# Fitting a Nanobody to a Bacteroidales FAS1 Domain

The target, a FAS1 domain-containing protein from Bacteroidales: MKKILLAISIVLTIVSCTTDYNMNNTGLANGKFDGTMYDYFHSDSYNWDSLIIMIDRAGLQDLFNGEVEGYEEITFWGPTNNSIRRWMLEGGTGVPKRLKDLSPEECRKYVMTHVVKGKTMLNDIPRGTINMGSVSGGMTMYGEDNKNEMWVYTEQLPYNGVIDVGAVIIKIRSMRTLVDIDIASCNIEPTTGVVHSLHPNYTLGEL

The binder, a 113-residue nanobody, as it starts: DVQLVESGGGLVQPGGSLRLSCAASESSFRRRQMAWYRQGPGEQRELVAVIQSSGTADYADSVKGRFTISRDNAKNMVYLLMSNLRPEDTAVYYCNRNVRGPWGQGTQVTVSS

Backbone model:
């Protein structure tokens, strides 16, 4: 009975974030990962190995292991390898040819804009709407360090033409850059918070 | 820097049509909301139409049913097809991401009999 209810929640989350996210890599029945967020990234190097390089160069291992006071749980809006590669190809002058050539300070800058204190799951995020370009509902989040403003909201998609019965999806508008960012997967739960992976078409630095 | 270049304005009789174009130079265009604004003589700039990155469009009541906003993400273009034009549609039309600017030169639309 609890497995059926959990499966329904997981199915809705997986459908809203697509079944092709991490489907070859997680093996997670309910999104929970038995390890820290840092351990989780290492368990799925196909998606996270570029991020790991940046975390390690920034000296942020303790943060992603839940060992920093005040950051025992975090929400991470995770740029995958696709997003970091896109930034390196599209970023123009000043983007190094290799991640290992970034300074620790630059690595920290790009990583910390994706970190939010506290654990915010799909179900914690209100519905949002846009009318004549104006946002309403949803919630505001600020990335750490630079306090980059994000408007984060959910929509429930229609299914077979019936309103509000389809998948629930998370969306972001960066209020700093005005870029709309889709979520590829959500509610990945290591012991130190939650990871929501950003869509592969997100370019690092746009948040 | 983001550059937004409006074109396609002109003089047209009431009931006529024009298609405005907006060229954007930024690489993230396809993931941004875009909008058309207009400013008539002695008036404040007003929002006319908006198109979300998804392609969903919204219109001011004064133009709904007559104007169509669209986008071509491959060409980084936004369009405003204006039909059944009225003298009150006379304005300089601007495209932008939001109201804060920077603003381009705009394109003049004049509807006159």
């Amino acid at each position: 009975m609890k497995k059926i209810l959990l499966a329904i929640s997981i199915v809705l989350t997986i459908v809203s974030c697509t079944t092709d996210y991490n489907m070859n890599n997680t093996g997670l029945a309910n999104g929970k990962f038995d390890g820290t967020m840092y351990d989780y990234f290492h368990s799925d190097s196909y998606n996270w190995d570029s991020l790991i390089i940046m975390i390690d160069r920034a000296g942020l291992q303790d943060l992603f292991n839940g060992e920093v006071e005040g950051y025992e749980e975090i929400t991470f809006w995770g740029p995958t390898n696709n997003s970091i590669r896109r930034w390196m190809l599209e970023g123009g002058t000043g983007v190094p040819k290799r991640l290992k050539d970034l300074s620790p300070e630059e690595c920290r800058k790009y990583v910390m804009t994706h970190v939010v204190k506290g654990k915010t799951m799909l179900n914690d995020i209100p519905r949002g709407t846009i009318n004549m370009g104006s946002v309403s509902g949803g919630m505001t989040m600020y990335g750490e360090d630079n306090k980059n403003e994000m408007w984060v909201y959910t929509e429930q998609l229609p299914y077979n033409g019936v309103i509000d019965v389809g998948a629930v999806i998370i969306k972001i508008r960066s209020m700093r850059t005005l870029v709309d960012i889709d979520i590829a997967s959500c509610n990945i739960e290591p012991t130190t918070g939650v990871v929501h992976s950003l869509h592969p078409n997100y370019t690092l630095g746009e948040l | 820097d983001v550059q937004l270049v409006e074109s396609g304005g002109g003089l047209v009789q009431p009931g006529g049509s024009l298609r405005l174009s907006c060229a954007a130079s930024e690489s993230s265009f396809r993931r941004r909301q875009m909008a058309w604004y207009r400013q008539g003589p002695g008036e404040q700039r007003e929002l006319v139409a908006v198109i979300q990155s998804s392609g969903t469009a919204d219109y001011a009541d004064s133009v709904k049913g007559r104007f169509t906003i669209s986008r071509d993400n491959a060409k980084n273009m936004v369009y405003l097809l204006m039909s059944n034009l009225r003298p009150e549609d006379t304005a300089v039309y601007y495209c932008n991401r939001n109201v804060r600017g920077p603003w381009g030169q705009g394109t003049q639309v004049t509807v006159s009999s």

## The site and the starting contacts

Every structure and outcome here is a structural model's prediction: likely, perhaps, but not tested in the laboratory. Residues are numbered sequentially along each chain.

The nanobody sits on a mixed patch of the target. Ile130, Met132, Leu178 and Val179 offer greasy surface, Asp180 and Glu206 carry negative charge, and Arg173 carries positive charge. From the binder's CDR1, Arg31 forms a salt bridge with Glu206, hydrogen-bonds to the backbone of Asn201, packs against Val179 and shares a backbone-backbone hydrogen bond with Asp180. Arg32 hydrogen-bonds to the backbone of Thr177, and Gln33 to Arg173 and the backbone of Gly133. In CDR2, Val50 and Asp58 meet Met132, Gln52 lies on Ile130, and Ser53 hydrogen-bonds to Asp180. Asn98 in CDR3 rests on Leu178, and framework Leu47 on Met132.

Each trial edits the template, the best design so far, and an edited design becomes the new template only if it is predicted to be better.

## The CDR1 arginines

What happens when R30N, R31S and R32H replace three neighboring arginines? In trial 1, predicted affinity falls sharply, and the template stays. The model finds no reliable placement for the edited binder, so its new contacts can't be read. Arg30 only grazes the target's Asn201, but Arg31 and Arg32 are both well engaged. Ser31 is short and neutral, so it probably can't replace the salt bridge to Glu206.

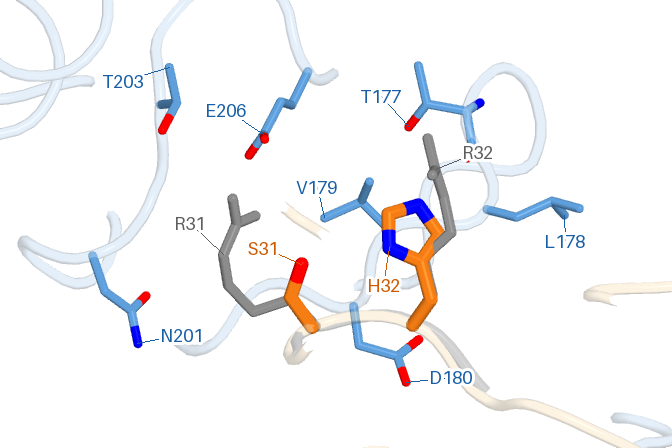
Binder edits R31S and R32H laid onto the earlier pose, with the old side chains gray, the new ones orange, and target residues including Thr177, Val179 and Glu206 blue. Only one of the repeated predictions is pictured each time, with dashes for its possible hydrogen bonds; only those that persist from model to model count as bonds in the text.

Can an aromatic ring serve at position 32? Trial 2 pairs R32Y with Y59M, at the edge of CDR2, and is strongly disfavored by the calculation; the template is kept. Arg32 had its hydrogen bond to Thr177's backbone and its packing on Leu178 and Val179, while Tyr59 only brushed Met132. No dependable pose replaces them. Tyrosine can also hydrogen-bond and pack, so the contacts alone don't explain so large a drop.

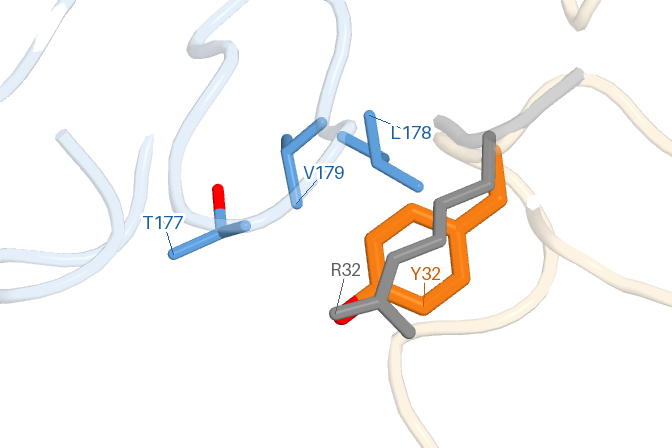
Binder edit R32Y laid onto the earlier pose, beside target residues Thr177, Leu178 and Val179.

## Position 31 and its neighbors

Does the site accept R31Q together with S53K, which moves a positive charge from CDR1 to CDR2? Trial 3 is predicted to weaken binding greatly, so the template remains. Ser53 loses its modelled hydrogen bond to Asp180, and the new pose is too uncertain to interpret. Gln31 is polar but uncharged, which likely costs the pairing with Glu206. Lys53 could in principle attract Asp180, but the pair gains nothing overall.

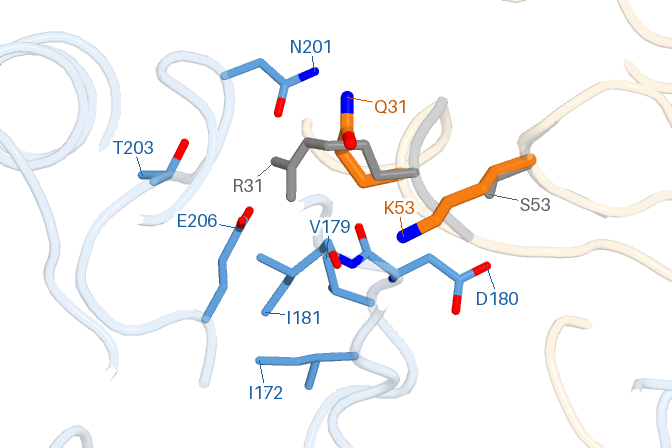
Binder edits R31Q and S53K laid onto the earlier pose, near target residues Val179, Asp180, Asn201 and Glu206.

What if position 31 turns greasy, with R31F, while N98Q lengthens a CDR3 side chain? In trial 4 predicted affinity falls, though less drastically, and the template holds. The binder shifts to a different pose: Phe31 now packs against Leu157 and Ile169 and makes a backbone hydrogen bond to Lys171, while Gln98 only skims Val179 and Asp180. A neutral ring can't pair with Glu206, which may be why the original placement is lost.

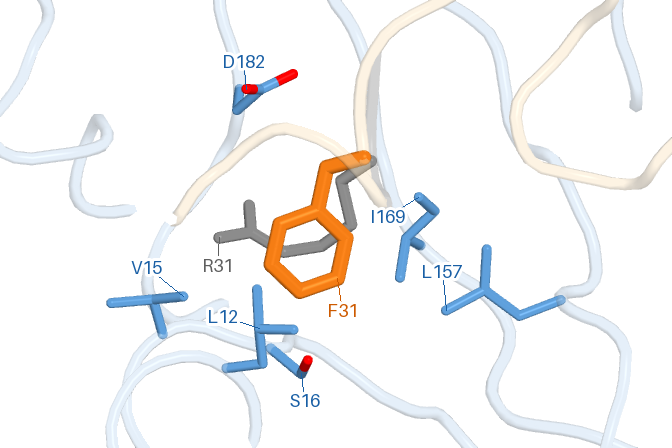
Binder edit R31F in its new pose with the old binder laid onto it, near target residues Leu157 and Ile169.

How does R31Q fare beside S28G and S53F? Trial 5 brings another large predicted loss, and the template is unchanged. Ser28 made only light contact with Val179 and Glu206, whereas Arg31 and Ser53 were firmly engaged, and no trustworthy pose emerges. Phenylalanine's side chain can't hydrogen-bond to Asp180 as Ser53 does, a plausible part of the cost.

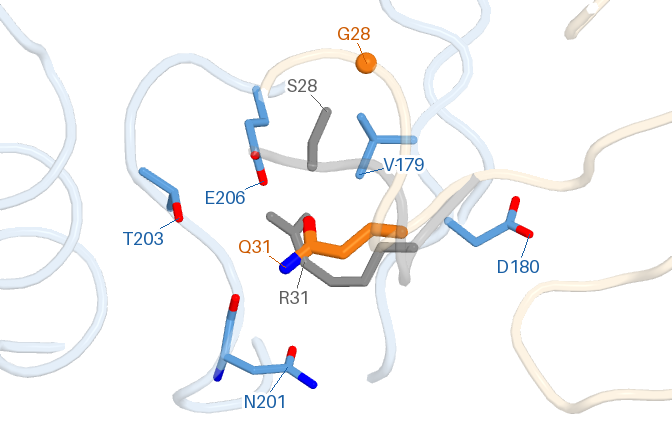
Binder edits S28G and R31Q laid onto the earlier pose, near target residues Val179, Asp180, Asn201 and Glu206.

## The CDR2 face

What do two glutamates do in CDR2, with Q52E and D58E joined by R30S? Trial 6 is heavily disfavored by the calculation, and the template carries on. Gln52 had packed on Ile130, and Asp58 had both packed on Met132 and hydrogen-bonded to its backbone. The model can't place the new side chains with confidence. D58E keeps the charge but adds length, which may not suit the space by Met132.

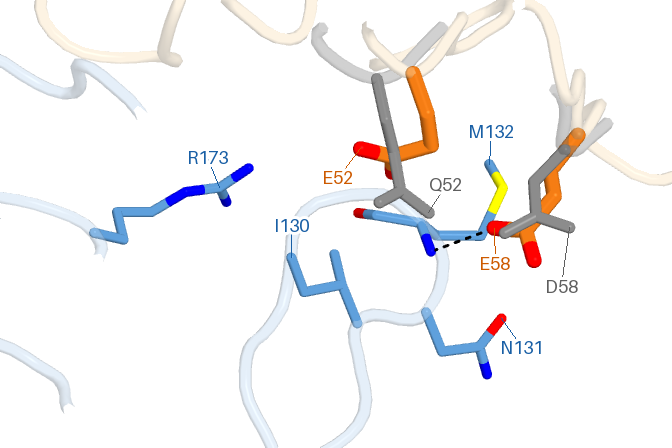
Binder edits Q52E and D58E near target residues Ile130, Asn131, Met132 and Arg173.

Would bulkier, greasier side chains do better there, using Q52W and D58M with R30N? In trial 7 predicted affinity drops steeply, leaving the template in place. Again there is no pose to rely on. Met58 might suit the greasy side of Met132, but it can't stand in for aspartate's hydrogen bond to the backbone, a likely loss.

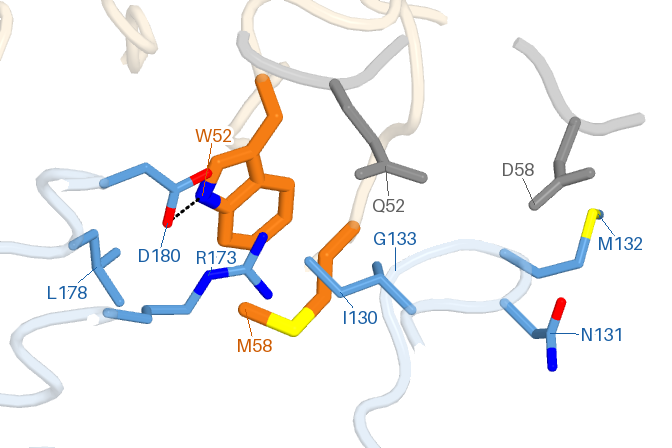
Binder edits Q52W and D58M near target residues Ile130, Met132, Arg173 and Asp180.

## From CDR1 across to CDR3

How much do the side chains at 31 and 33 matter, if R31G and Q33S trim both? Trial 8 is predicted to weaken binding by a wide margin, and the template stands. Arg31's side-chain contacts must vanish, since glycine has no side chain to make them. Gln33 had touched Gly133 and Arg173, and serine's shorter reach probably makes those contacts harder to keep.

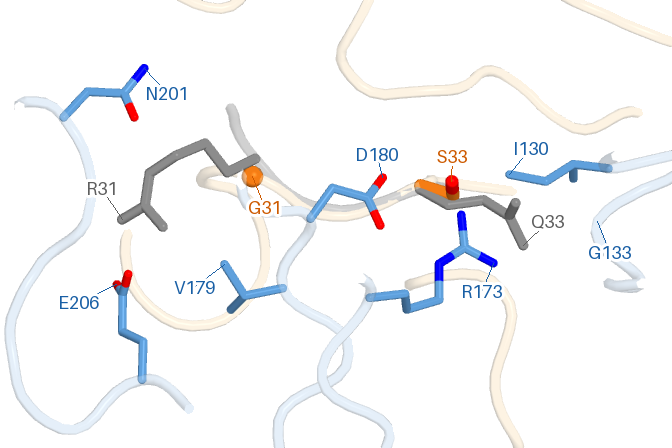
Binder edits R31G and Q33S laid onto the earlier pose, near target residues Gly133, Arg173, Asp180 and Glu206.

What about S28G, Y59D and N98S, three edits around the rim? Trial 9 leaves predicted affinity about level, so the template isn't replaced. Gly28 has no steady contact, Asp59 still grazes Met132 as tyrosine did, and Ser98 touches Leu178 more lightly than Asn98. The likely reason is that none of these side chains carried much of the interface.

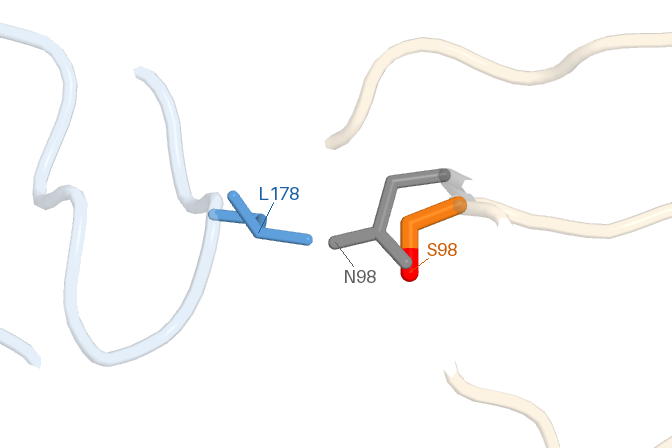
Binder edit N98S beside target residue Leu178.

Can a large ring at 31 work with R31W, alongside R30H and N98R? Trial 10 is strongly disfavored, and the template survives. The Arg31 network and Asn98's packing on Leu178 give way to no readable arrangement. Tryptophan is large but neutral, so the lost charge opposite Glu206 is again a reasonable suspect.

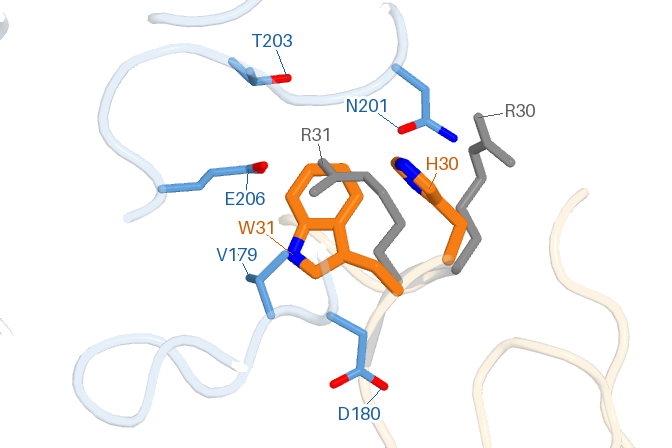
Binder edits R30H and R31W laid onto the earlier pose, near target residues Val179, Asp180, Asn201 and Glu206.

Do modest changes in CDR2, V50I and Y59F, combine well with S28Y in CDR1? In trial 11 predicted affinity falls far, and the template is retained. Val50 had packed on Met132 and Gly133; Ser28 and Tyr59 were peripheral. Without a confident placement, the contacts don't show which edit does the harm.

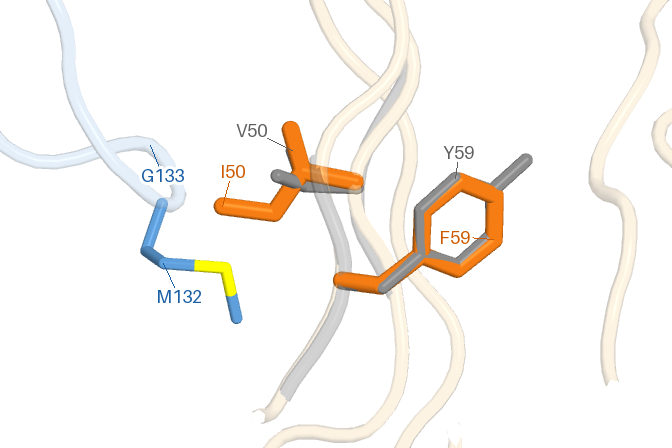
Binder edits V50I and Y59F laid onto the earlier pose, beside target residues Met132 and Gly133.

What if Q33N and D58G shrink two contact residues while S28T adds a little bulk? Trial 12 is predicted to weaken binding, a plain rather than a large loss, and the template stays put. The binder moves: Asn33 now hydrogen-bonds to Glu206, Gly58 barely meets Leu178, and Thr28 has no lasting contact. Glycine can't supply Asp58's side-chain hydrogen bond to Met132's backbone, which probably contributes.

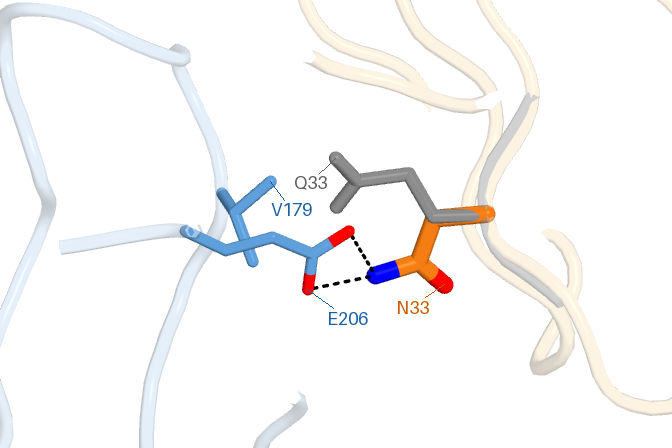
Binder edit Q33N in its new pose with the old binder laid onto it, near target residues Val179 and Glu206.

## Charge across CDR1 and CDR2

How do R30S, R31K and Q52E behave together? In trial 13 predicted affinity rises by a large step, and this variant becomes the template. Lys31 keeps the salt bridge with Glu206, the hydrogen bonds to Asn201 and Asp180, and the packing on Val179, and adds a hydrogen bond to Thr203, despite sitting near the like charge of Arg86. Glu52 still packs on Ile130 and gains a salt bridge with Arg173, though Asp180 is an unfriendly neighbor. Gln33 loses its packing on Gly133 and Arg173, and Ser30 has no steady contact. The new opposite-charge pairing probably helps, but the edits aren't separated.

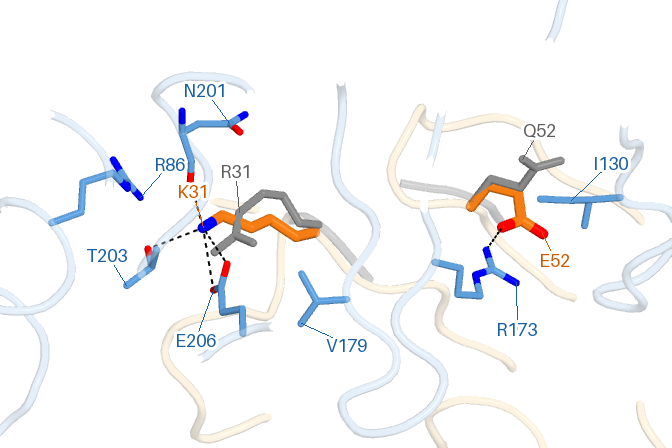
Binder edits R31K and Q52E near target residues Arg86, Ile130, Arg173, Thr203 and Glu206.

## The CDR3 contact with Leu178

What do R97Y in CDR3 and Y59F in CDR2 do to the new template? Trial 14 is favored by the calculation, a clear gain, and it becomes the template in turn. Arg97 only brushed Leu178; Tyr97 packs on it, and an aromatic ring plausibly suits that greasy surface better. Phe59 still just grazes Met132. Elsewhere Gln33 regains its packing on Arg173, while Arg32 gives up its packing on Leu178 and Val179.

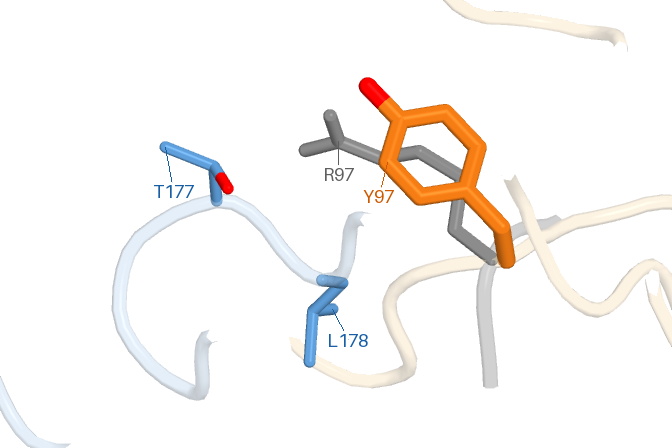
Binder edit R97Y near target residues Thr177 and Leu178.

Is the hydroxyl of Tyr97 dispensable, with Y97F tried beside R32L and D58E? Trial 15 can't isolate that, but the set is predicted to weaken binding severely, so the template holds. Arg32 still had its hydrogen bond to Thr177's backbone, which leucine's side chain can't form. That is a likely cost, though no reliable pose shows how the rest responds.

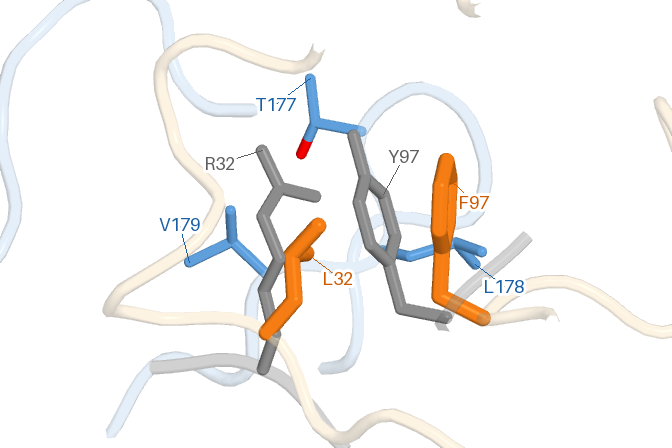
Binder edits R32L and Y97F near target residues Thr177, Leu178 and Val179.

## Lysine 31 and the serines

Does the lysine at 31 tolerate replacement by a ring, in K31W with S53H? In trial 16 predicted affinity plunges, and the template is kept. Lys31's links to Glu206, Asn201 and Asp180 and Ser53's hydrogen bond to Asp180 have no dependable successors. Tryptophan lacks the positive charge that faced Glu206, the probable weakness.

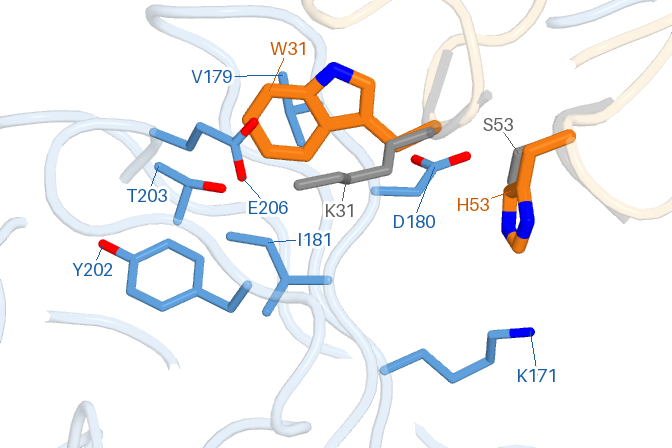
Binder edits K31W and S53H laid onto the earlier pose, near target residues Val179, Asp180, Tyr202 and Glu206.

Would a ring with a hydroxyl do better, in K31Y with Y97L? Trial 17 is also disfavored by a large margin, with no change of template. Tyr31 is polar but neutral, so the charge pairing is presumably lost again. Leu97 is greasy but not aromatic, and its own share of the loss is unknown.

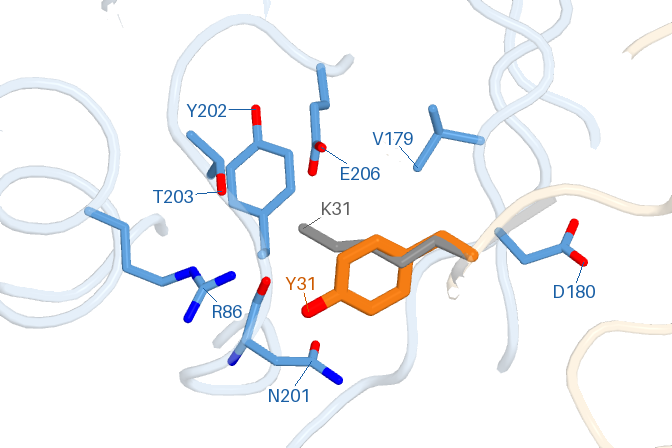
Binder edit K31Y laid onto the earlier pose, near target residues Arg86, Val179, Asn201 and Glu206.

What follows when S28A and S53V remove two hydroxyls while R32Y returns? Trial 18 is predicted to weaken binding greatly, and the template remains as it was. There, Ser28 hydrogen-bonds to Glu206, Ser53 to Asp180 and Arg32 to Thr177's backbone. Alanine and valine side chains can't hydrogen-bond, a likely part of the damage.

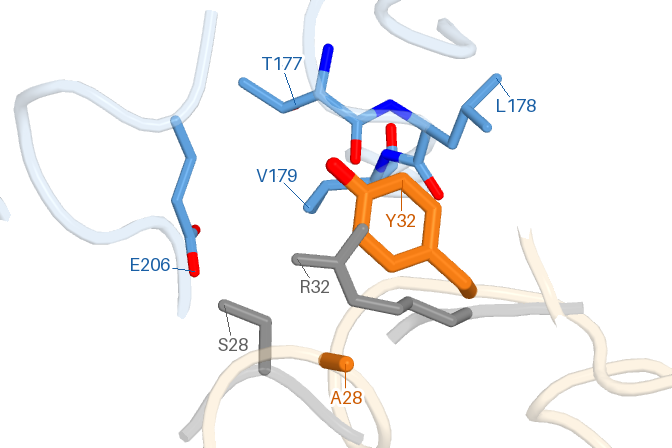
Binder edits S28A and R32Y laid onto the earlier pose, near target residues Thr177, Leu178, Val179 and Glu206.

The overall best is therefore the design from trial 14, predicted to be far better than the start. It carries R30S, R31K, Q52E, Y59F and R97Y: DVQLVESGGGLVQPGGSLRLSCAASESSFSKRQMAWYRQGPGEQRELVAVIESSGTADFADSVKGRFTISRDNAKNMVYLLMSNLRPEDTAVYYCNYNVRGPWGQGTQVTVSS

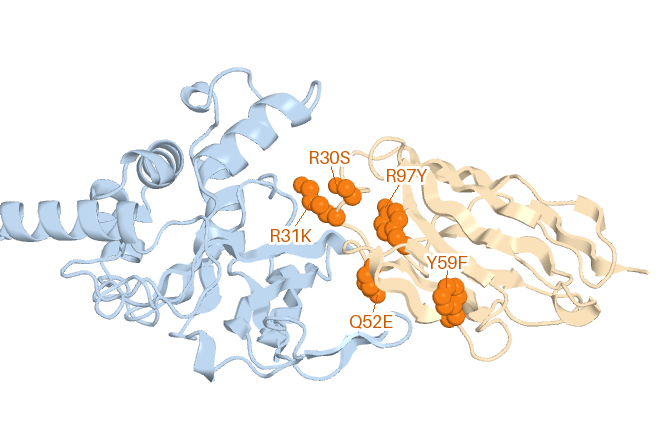
The whole final complex, with the target pale blue, the binder pale orange, and the side chains that differ from the start shown as orange spheres.

## What this target wants from a binder

The predictions favor a positive side chain at binder position 31, facing Glu206. Arginine serves and lysine is part of the largest gain, while every neutral replacement tried belongs to a losing set. At position 52, glutamate can pair with the target's Arg173, though it also appears in a losing set with D58E.

Other positions seem to reward restraint. Arg32, Gln33, Ser53 and Asp58 hold polar contacts, and every set that changes one of them loses. Val50 fits against Met132 and Gly133, and its one replacement also loses in company. At position 97, the calculations favor tyrosine on Leu178; phenylalanine and leucine appear only in losing sets, so their own effects remain open.

Positions 28, 59 and 98 look more forgiving, since one set changing all three is predicted to be neutral, but bulk or charge there isn't shown to be safe. Position 30 makes little contact, and serine is acceptable there in the best design. The predictions advise against giving up the charge at 31 or the polar contacts around it for greasy bulk. Because the edits always came in groups, these are leanings, not proofs for single residues.